The target in this talk is the phage metallopeptidase domain-containing protein from Luteitalea pratensis.

Target sequence: MSVLVATVLSLPQSARPVLASDALAQVRPMDRRVEALIARGVMRSRTIGKLLDELSRTDVVVYVRSTPRRPGDLAGSMGFMGIGADGRRWLMVTLYGDEGWTTLEDAEDRQLITLGHELRHVLEVAADPGITTATAFAAFYRAIGDEWQKDRVDTQDARIAGRQVAQELSSGPQ

Starting binder, a 71-residue minibinder: NFASLYADGKAEKDLKILAGLHDLLQEVMSALAEARKDSEDDEAEEELEEAKEKVKAKLQEIMNKVDKKWQ

Computed backbone of the complex, before any changes:
Amino acid sequence: MSVLVATVLSLPQSARPVLASDALAQVRPMDRRVEALIARGVMRSRTIGKLLDELSRTDVVVYVRSTPRRPGDLAGSMGFMGIGADGRRWLMVTLYGDEGWTTLEDAEDRQLITLGHELRHVLEVAADPGITTATAFAAFYRAIGDEWQKDRVDTQDARIAGRQVAQELSSGPQ
Amino acid sequence: NFASLYADGKAEKDLKILAGLHDLLQEVMSALAEARKDSEDDEAEEELEEAKEKVKAKLQEIMNKVDKKWQ
């Protein structure tokens, strides 16, 4: 008899929604607002859905939080937390509030664009199994990224992901 | 859904501590990098390295607690 878990794994996972149990196991919203944001992101952006699907096949766990405080002009950040008991790498995505917008739809769009941007960073880390410490994380981004401000590093791939989300949000679901 | 993963708000306090320890670790790591630029300040570097290890230990403790509740 196949183990019950093995029977579930033998089902075509490509036929199930990305936000099934697999996505929630590795992408962990830290409150209900972020959970709803991610769910709406999947509905409104094919890029967000693809990023989450790719994440489901990695060894990383990412906690996603939202905070109203905005350090400088940052829209978001991604950082290394540590290694969990099962050996998976834990990462933190922070989405900062945007006080420059006056509607809930504008705020959601900006946070979804930022989410896409930061999830690309998560996948960059996932692709390099040698990033197992905060020190290795910092060294990795110094090597591959563009330092646009002291200790603030970004990548072209992450910027592209954010722009793709923005395009999808402006044209609506198709 | 989020409600089933975070049922009854039991993990909310631990998640706030997790986020706070993550932020503290980033601050300590930044301060340590600055101290290493000045090789003449061995006492500051040693104190910051000790602080880093203490924060890492606390962060690991909370990660384990959160991970247990997620299961």

Everything here, from the structures to the verdicts on binding, is computed; no experiment stands behind any of it.

The first trial makes two mutations in helix 1 of the binder, F2L + Y6F. The modelled interaction gets stronger, and both are carried forward. Before the change, F2 touches P29 and E35 of the target and its backbone hydrogen-bonds to E35, while the side chain of Y6 hydrogen-bonds to the backbone of P29. Afterwards those hydrogen bonds are gone. L2 keeps P29 and E35 and adds the target's L24, and F6 lies against M30, D31 and R32. Elsewhere, the backbone of binder A3 gains a hydrogen bond to R32, and binder W70 reaches P29. A likely reason is that this patch of the target, with L24, P29 and M30, suits purely nonpolar side chains. The two mutations came together, so neither can claim the gain alone.

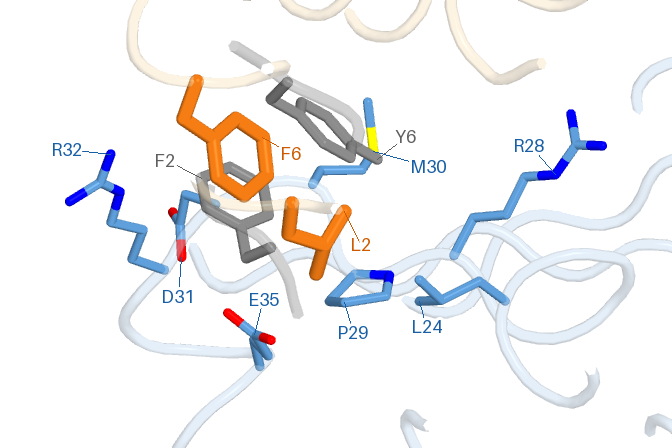
F2L and Y6F with target residues L24, P29, M30, R32 and E35; the old side chains are gray, the new ones orange and the target's residues blue. Here and below, any dashes link polar atoms that lie close in one sampled model; the text counts only contacts that most of the models share.

The second trial pairs A3S in helix 1 with M63L in helix 3. Computed binding goes down, so the current lead stays. The backbone hydrogen bond from position 3 to the target's R32 disappears, leaving S3 with only a light touch there. M63 had been sitting on G82, I83 and W90 of the target; L63 keeps W90, picks up Y63 and M81, and loses the other two. Nearby, binder L18 trades M81 and W90 for M30, and H22 loses G79. Perhaps the longer, more flexible methionine reaches the G82–I83 stretch better than leucine does, though A3S may share the blame.

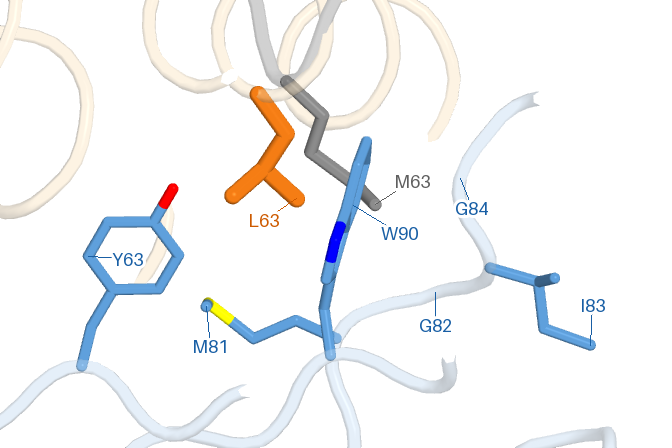
M63L with target residues Y63, M81, G82, I83 and W90.

Next come M29L in helix 2 and D67I in helix 3. The calculation disfavors this pair heavily, and neither is kept. In the current lead, M29 rests on the target's A134, while D67 forms a salt bridge with R28 and touches W90, despite having the like-charged D86 nearby. The model of the variant is too uncertain to read new contacts from. One plausible cause is that isoleucine cannot replace a negative charge facing R28, but M29L was changed at the same time.

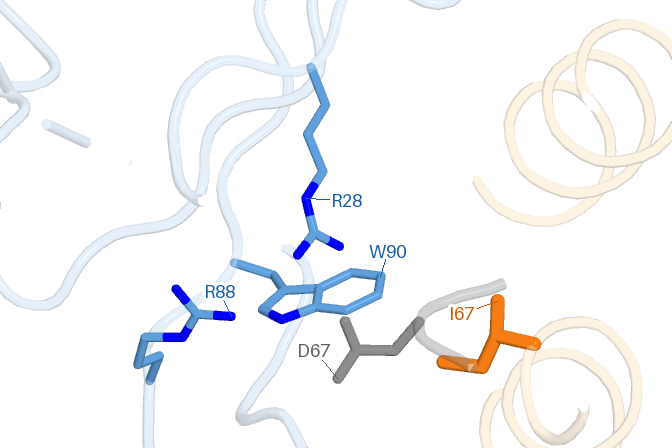
D67I laid onto the earlier design's pose, with target residues R28, R88 and W90.

The fourth trial combines G9P, at the start of helix 2, with H22F, further along the same helix. This variant is predicted to bind better, and it becomes the current lead. Position 9 has no steady contact with the target before or after. Position 22 touches the same three target residues either way: G79, M81 and M92. What may differ is the character of the ring, since phenylalanine is less polar than histidine and should be more at ease beside two methionines. Binder F6 also gains contact with P29 and E35. How much of the improvement belongs to the proline cannot be told from this trial.

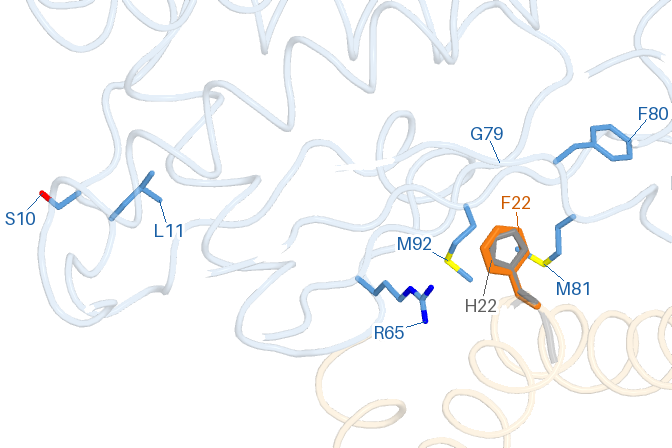
H22F with target residues G79, F80, M81 and M92.

Now two mutations in helix 2, both facing the target's R65: A19G + D23N. Computed binding is essentially unchanged, and the lead stays as it was. A19 rests against R65; G19 has no side chain to do so, but its backbone hydrogen-bonds to the same arginine. D23 makes a salt bridge with R65, which N23 replaces with a hydrogen bond. R65 is still engaged from both positions, which may be why so little changes, even with a charge removed.

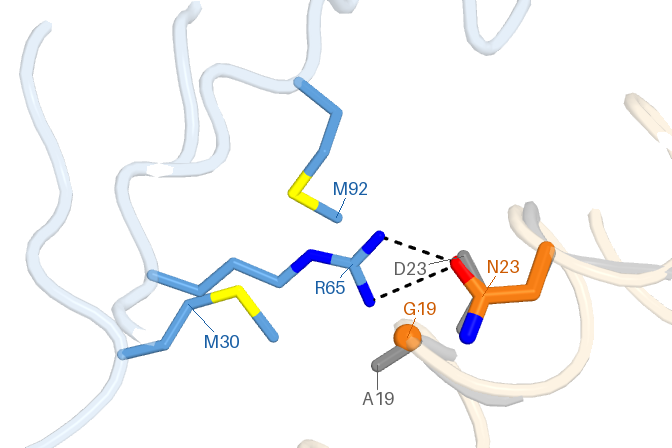
A19G and D23N with target residues M30, R65 and M92.

The following trial stays in helix 2 with L15E + D23E. The modelled interaction gets much weaker, and the mutations are dropped. L15 lies against the target's M30, and E15 still touches it, but now with a charged group. E23 keeps the salt bridge to R65, so the more probable culprit is position 15, where a charge meets a nonpolar methionine. That remains an inference, because the two changes were not tested separately. Binder W70 also loses its contact with Y63 of the target, while L18 gains M30.

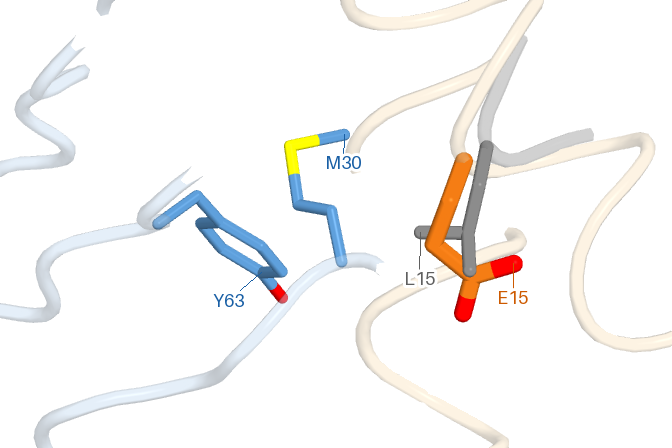
L15E with target residues M30 and Y63.

Trial seven returns to position 22 with F22M, together with K37Q near the end of helix 2. The calculation disfavors the pair, and F22 and K37 remain. M22 holds on to G79, M81 and M92 and even adds the target's F80. K37Q removes a like-charge pairing with the target's K150, which ought to help if anything. Binder L18 gains M92, and M63 loses I83. The contact lists do not really explain the drop; an aromatic ring may simply suit this spot better than a flexible chain.

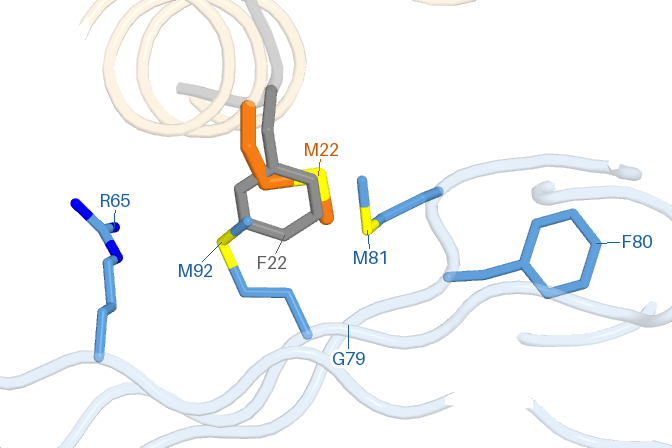
F22M with target residues G79, F80, M81 and M92.

In the eighth trial, A3D in helix 1 joins a second appearance of D23N in helix 2. Computed binding holds steady, and nothing is carried forward. In the current lead, A3 makes only slight contact with the target's R32. D3 forms a salt bridge with it, but also places a negative charge near the target's E35. Attraction and repulsion may roughly cancel. N23 again exchanges the salt bridge with R65 for a hydrogen bond, as it did beside A19G.

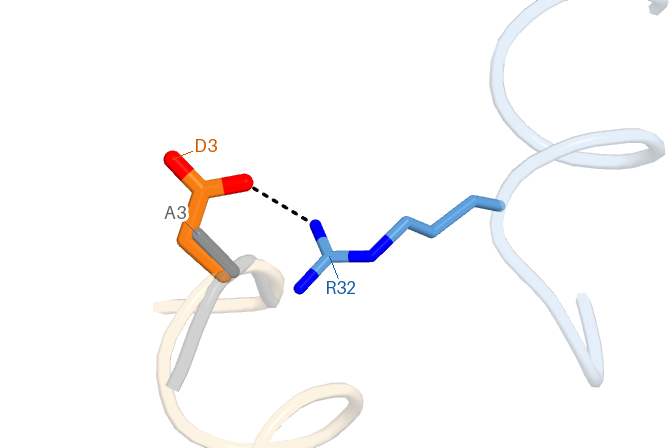
A3D with target residue R32.

Trial nine tests G20E in helix 2 and S39G in the loop after it. The prediction barely moves, and the lead is kept. Neither position has a steady contact with the target, before or after, so there is little at the interface for these changes to alter.

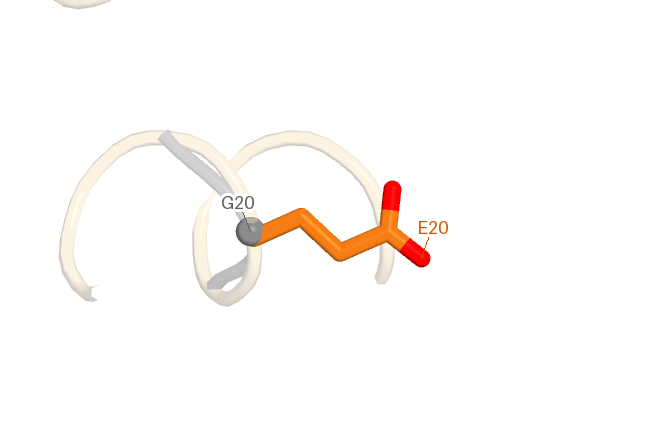
G20E, with no target residue close enough to be drawn.

The next pair shortens one side chain and removes an aromatic one: L18V in helix 2 and W70M in helix 3. This variant is predicted to bind worse, and both originals stay. L18 touches Y63 and M81 of the target; V18 loses both and meets M30 instead. W70 spans R28, P29 and Y63, whereas M70 keeps only R28. Binder M63 shifts too, gaining Y63 but losing G82 and I83. The smaller or slimmer replacements probably cover less of the target, although the trial cannot divide the loss between them.

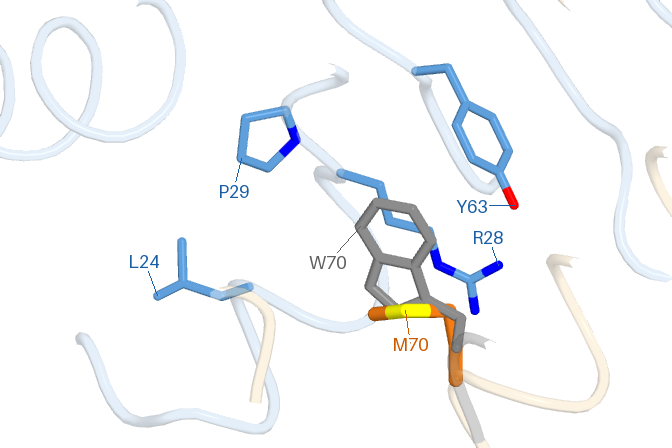
W70M with target residues L24, R28, P29 and Y63.

Trial eleven changes two positions in helix 3, K58E + N64A. The calculation finds no real difference, and the lead does not change. K58 has no steady contact, nor does E58. N64 only grazes the target's A85, and A64 gives up even that. Two contacts drop out elsewhere, A19 with R65 and W70 with P29, without a visible cost in the prediction.

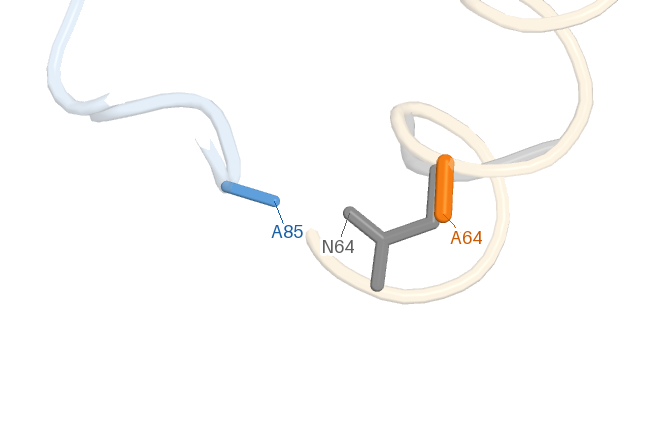
N64A with target residue A85.

Then F6D in helix 1 is combined with L59Y in helix 3. Computed binding falls sharply, and the mutations are rejected. F6 had been in contact with P29, M30, D31, R32 and E35 of the target; D6 retains only a faint contact with R32. Y59 still touches M81 and adds a side-chain hydrogen bond to its backbone. The whole binder shifts on the target: N1 forms new hydrogen bonds with V27 and the backbone of L52, while L18 loses Y63 and M29 loses A134. Swapping a large nonpolar ring for a small charged group is the likelier problem, but L59Y is not cleared.

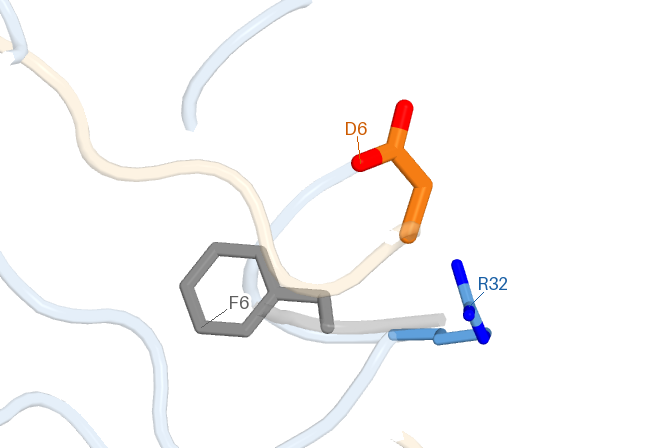
F6D with target residue R32, the old binder laid onto the new pose.

Helix 3 is the subject again in L59W + D67N. The modelled interaction weakens greatly, so the lead survives. W59 still sits on the target's M81, as L59 did. N67 keeps a hydrogen bond to R28, but the salt bridge is gone, and so is the contact with W90. Binder M63 also loses M81 and I83. Loss of the negative charge opposite R28 may contribute, as may the bulk of tryptophan at position 59.

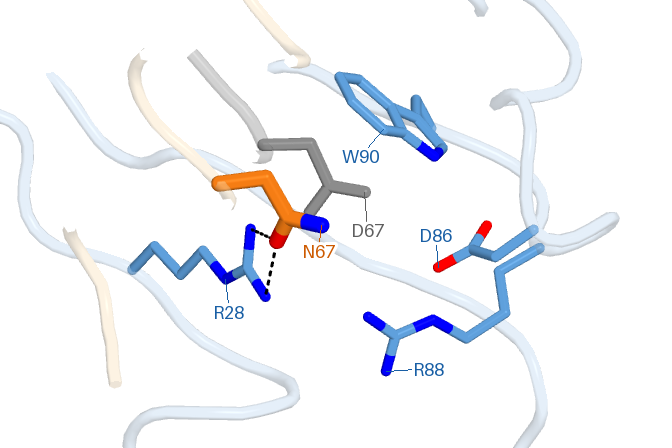
D67N with target residues R28, D86, R88 and W90.

Trial fourteen puts L2M in helix 1 alongside A19I in helix 2. Computed binding goes down, and L2 and A19 are retained. M2 keeps P29 and E35 but loses the target's L24. I19 keeps R65 and adds M30, so the larger side chain gains a contact without any predicted benefit overall. The lost touch on L24 is one possible reason; crowding at position 19 is another.

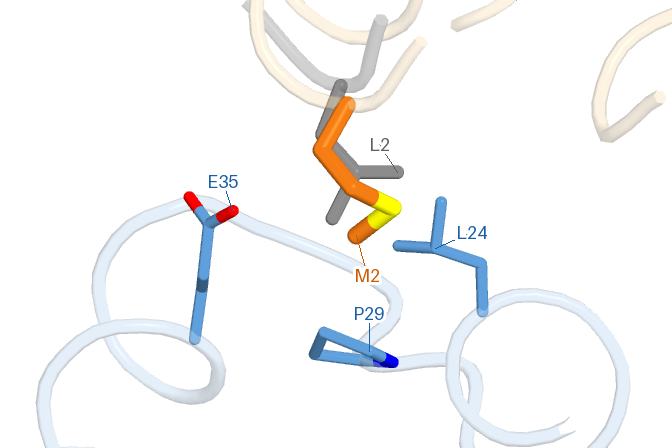
L2M with target residues L24, P29 and E35.

Another pair follows across helices 1 and 2, A3I + L18I. The calculation disfavors it, and the lead stands. I3 has no steady contact with the target. I18 gives up Y63 and M81 for M30, just as V18 did. Some contacts appear, including a salt bridge from D67 to the target's R88, but F6 loses P29, A19 loses R65 and L59 loses M81. Leucine's shape, rather than its greasiness alone, may matter at position 18.

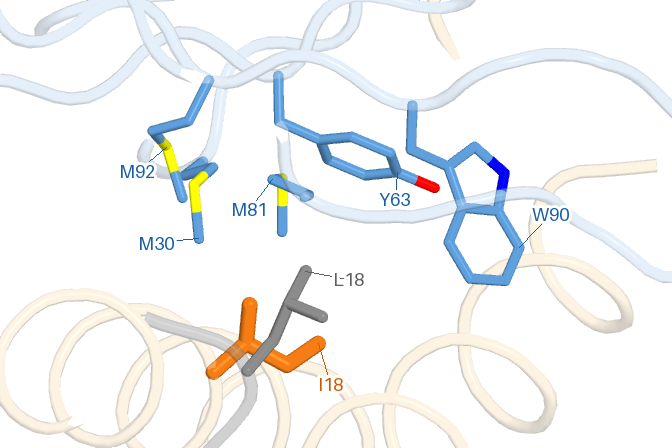
L18I with target residues M30, Y63, M81, W90 and M92.

Trial sixteen brings L59F + D67Q, both in helix 3. The variant is predicted to bind worse, and neither mutation is adopted. F59 still touches M81. Q67 keeps W90 but hydrogen-bonds to D86 instead of pairing with R28. Around them, L18 swaps Y63 for M30, M29 loses A134 and M63 loses M81. Giving up the charge pairing with R28 is a reasonable suspect, with L59F as a second.

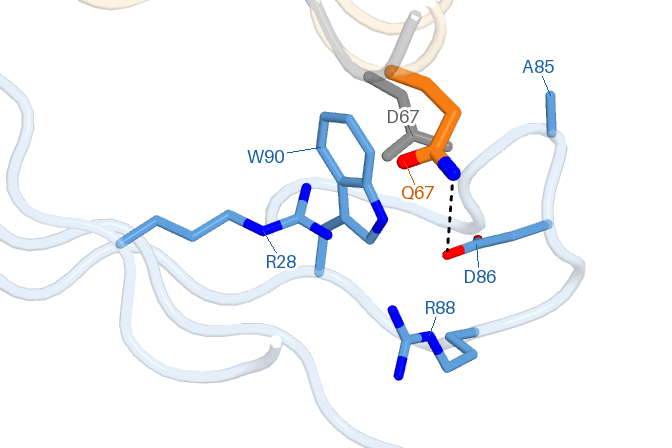
D67Q with target residues R28, D86, R88 and W90.

That was the last trial, and the overall best is the lead set in trial four, carrying F2L, Y6F, G9P and H22F. It is predicted to bind far better than the starting binder.

Final binder: NLASLFADPKAEKDLKILAGLFDLLQEVMSALAEARKDSEDDEAEEELEEAKEKVKAKLQEIMNKVDKKWQ

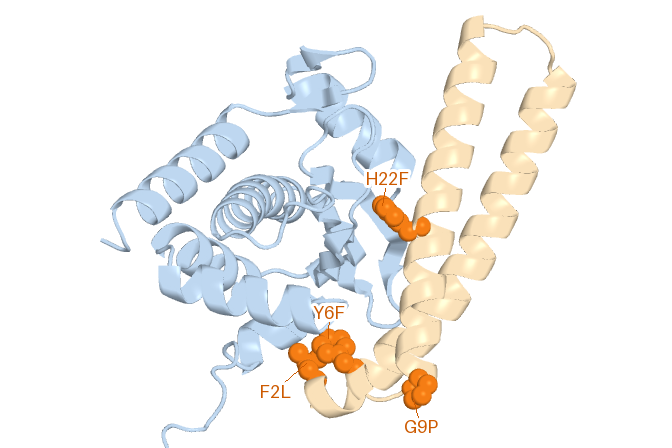
The whole final complex, with the target pale blue, the binder pale orange and the side chains that differ from the start shown as orange spheres.

So what does this target want from a binder? The predictions favor a mostly nonpolar face with a few well-placed charges. In helix 1, positions 2 and 6 cover L24, P29 and M30 of the target. Leucine and phenylalanine do this in the best design, and the trials with methionine at 2 or aspartate at 6 both lose ground.

In helix 2, position 15 faces M30 and probably needs to stay nonpolar. Position 18 favors leucine, since valine and isoleucine each lose Y63 and M81. Position 22, among G79, M81 and M92, does best with phenylalanine. Around R65, the binder has more freedom: asparagine at 23 is tolerated twice, and glycine at 19 once.

In helix 3, M63 spans M81 to W90, W70 covers R28, P29 and Y63, and L59 sits on M81. Every replacement tried at these three positions comes in a losing trial. D67 belongs with them: isoleucine, asparagine and glutamine all accompany losses, which fits a need for negative charge opposite R28. Nearly all these mutations were tested in pairs, so the lessons are leanings, not proofs.

What to avoid, then, is a charge placed against the nonpolar patch, the loss of the acid facing R28, and the trimming of large side chains that span several target residues. Changes at positions that hardly touch the target, such as 20, 39, 58 and 64, are predicted to matter little.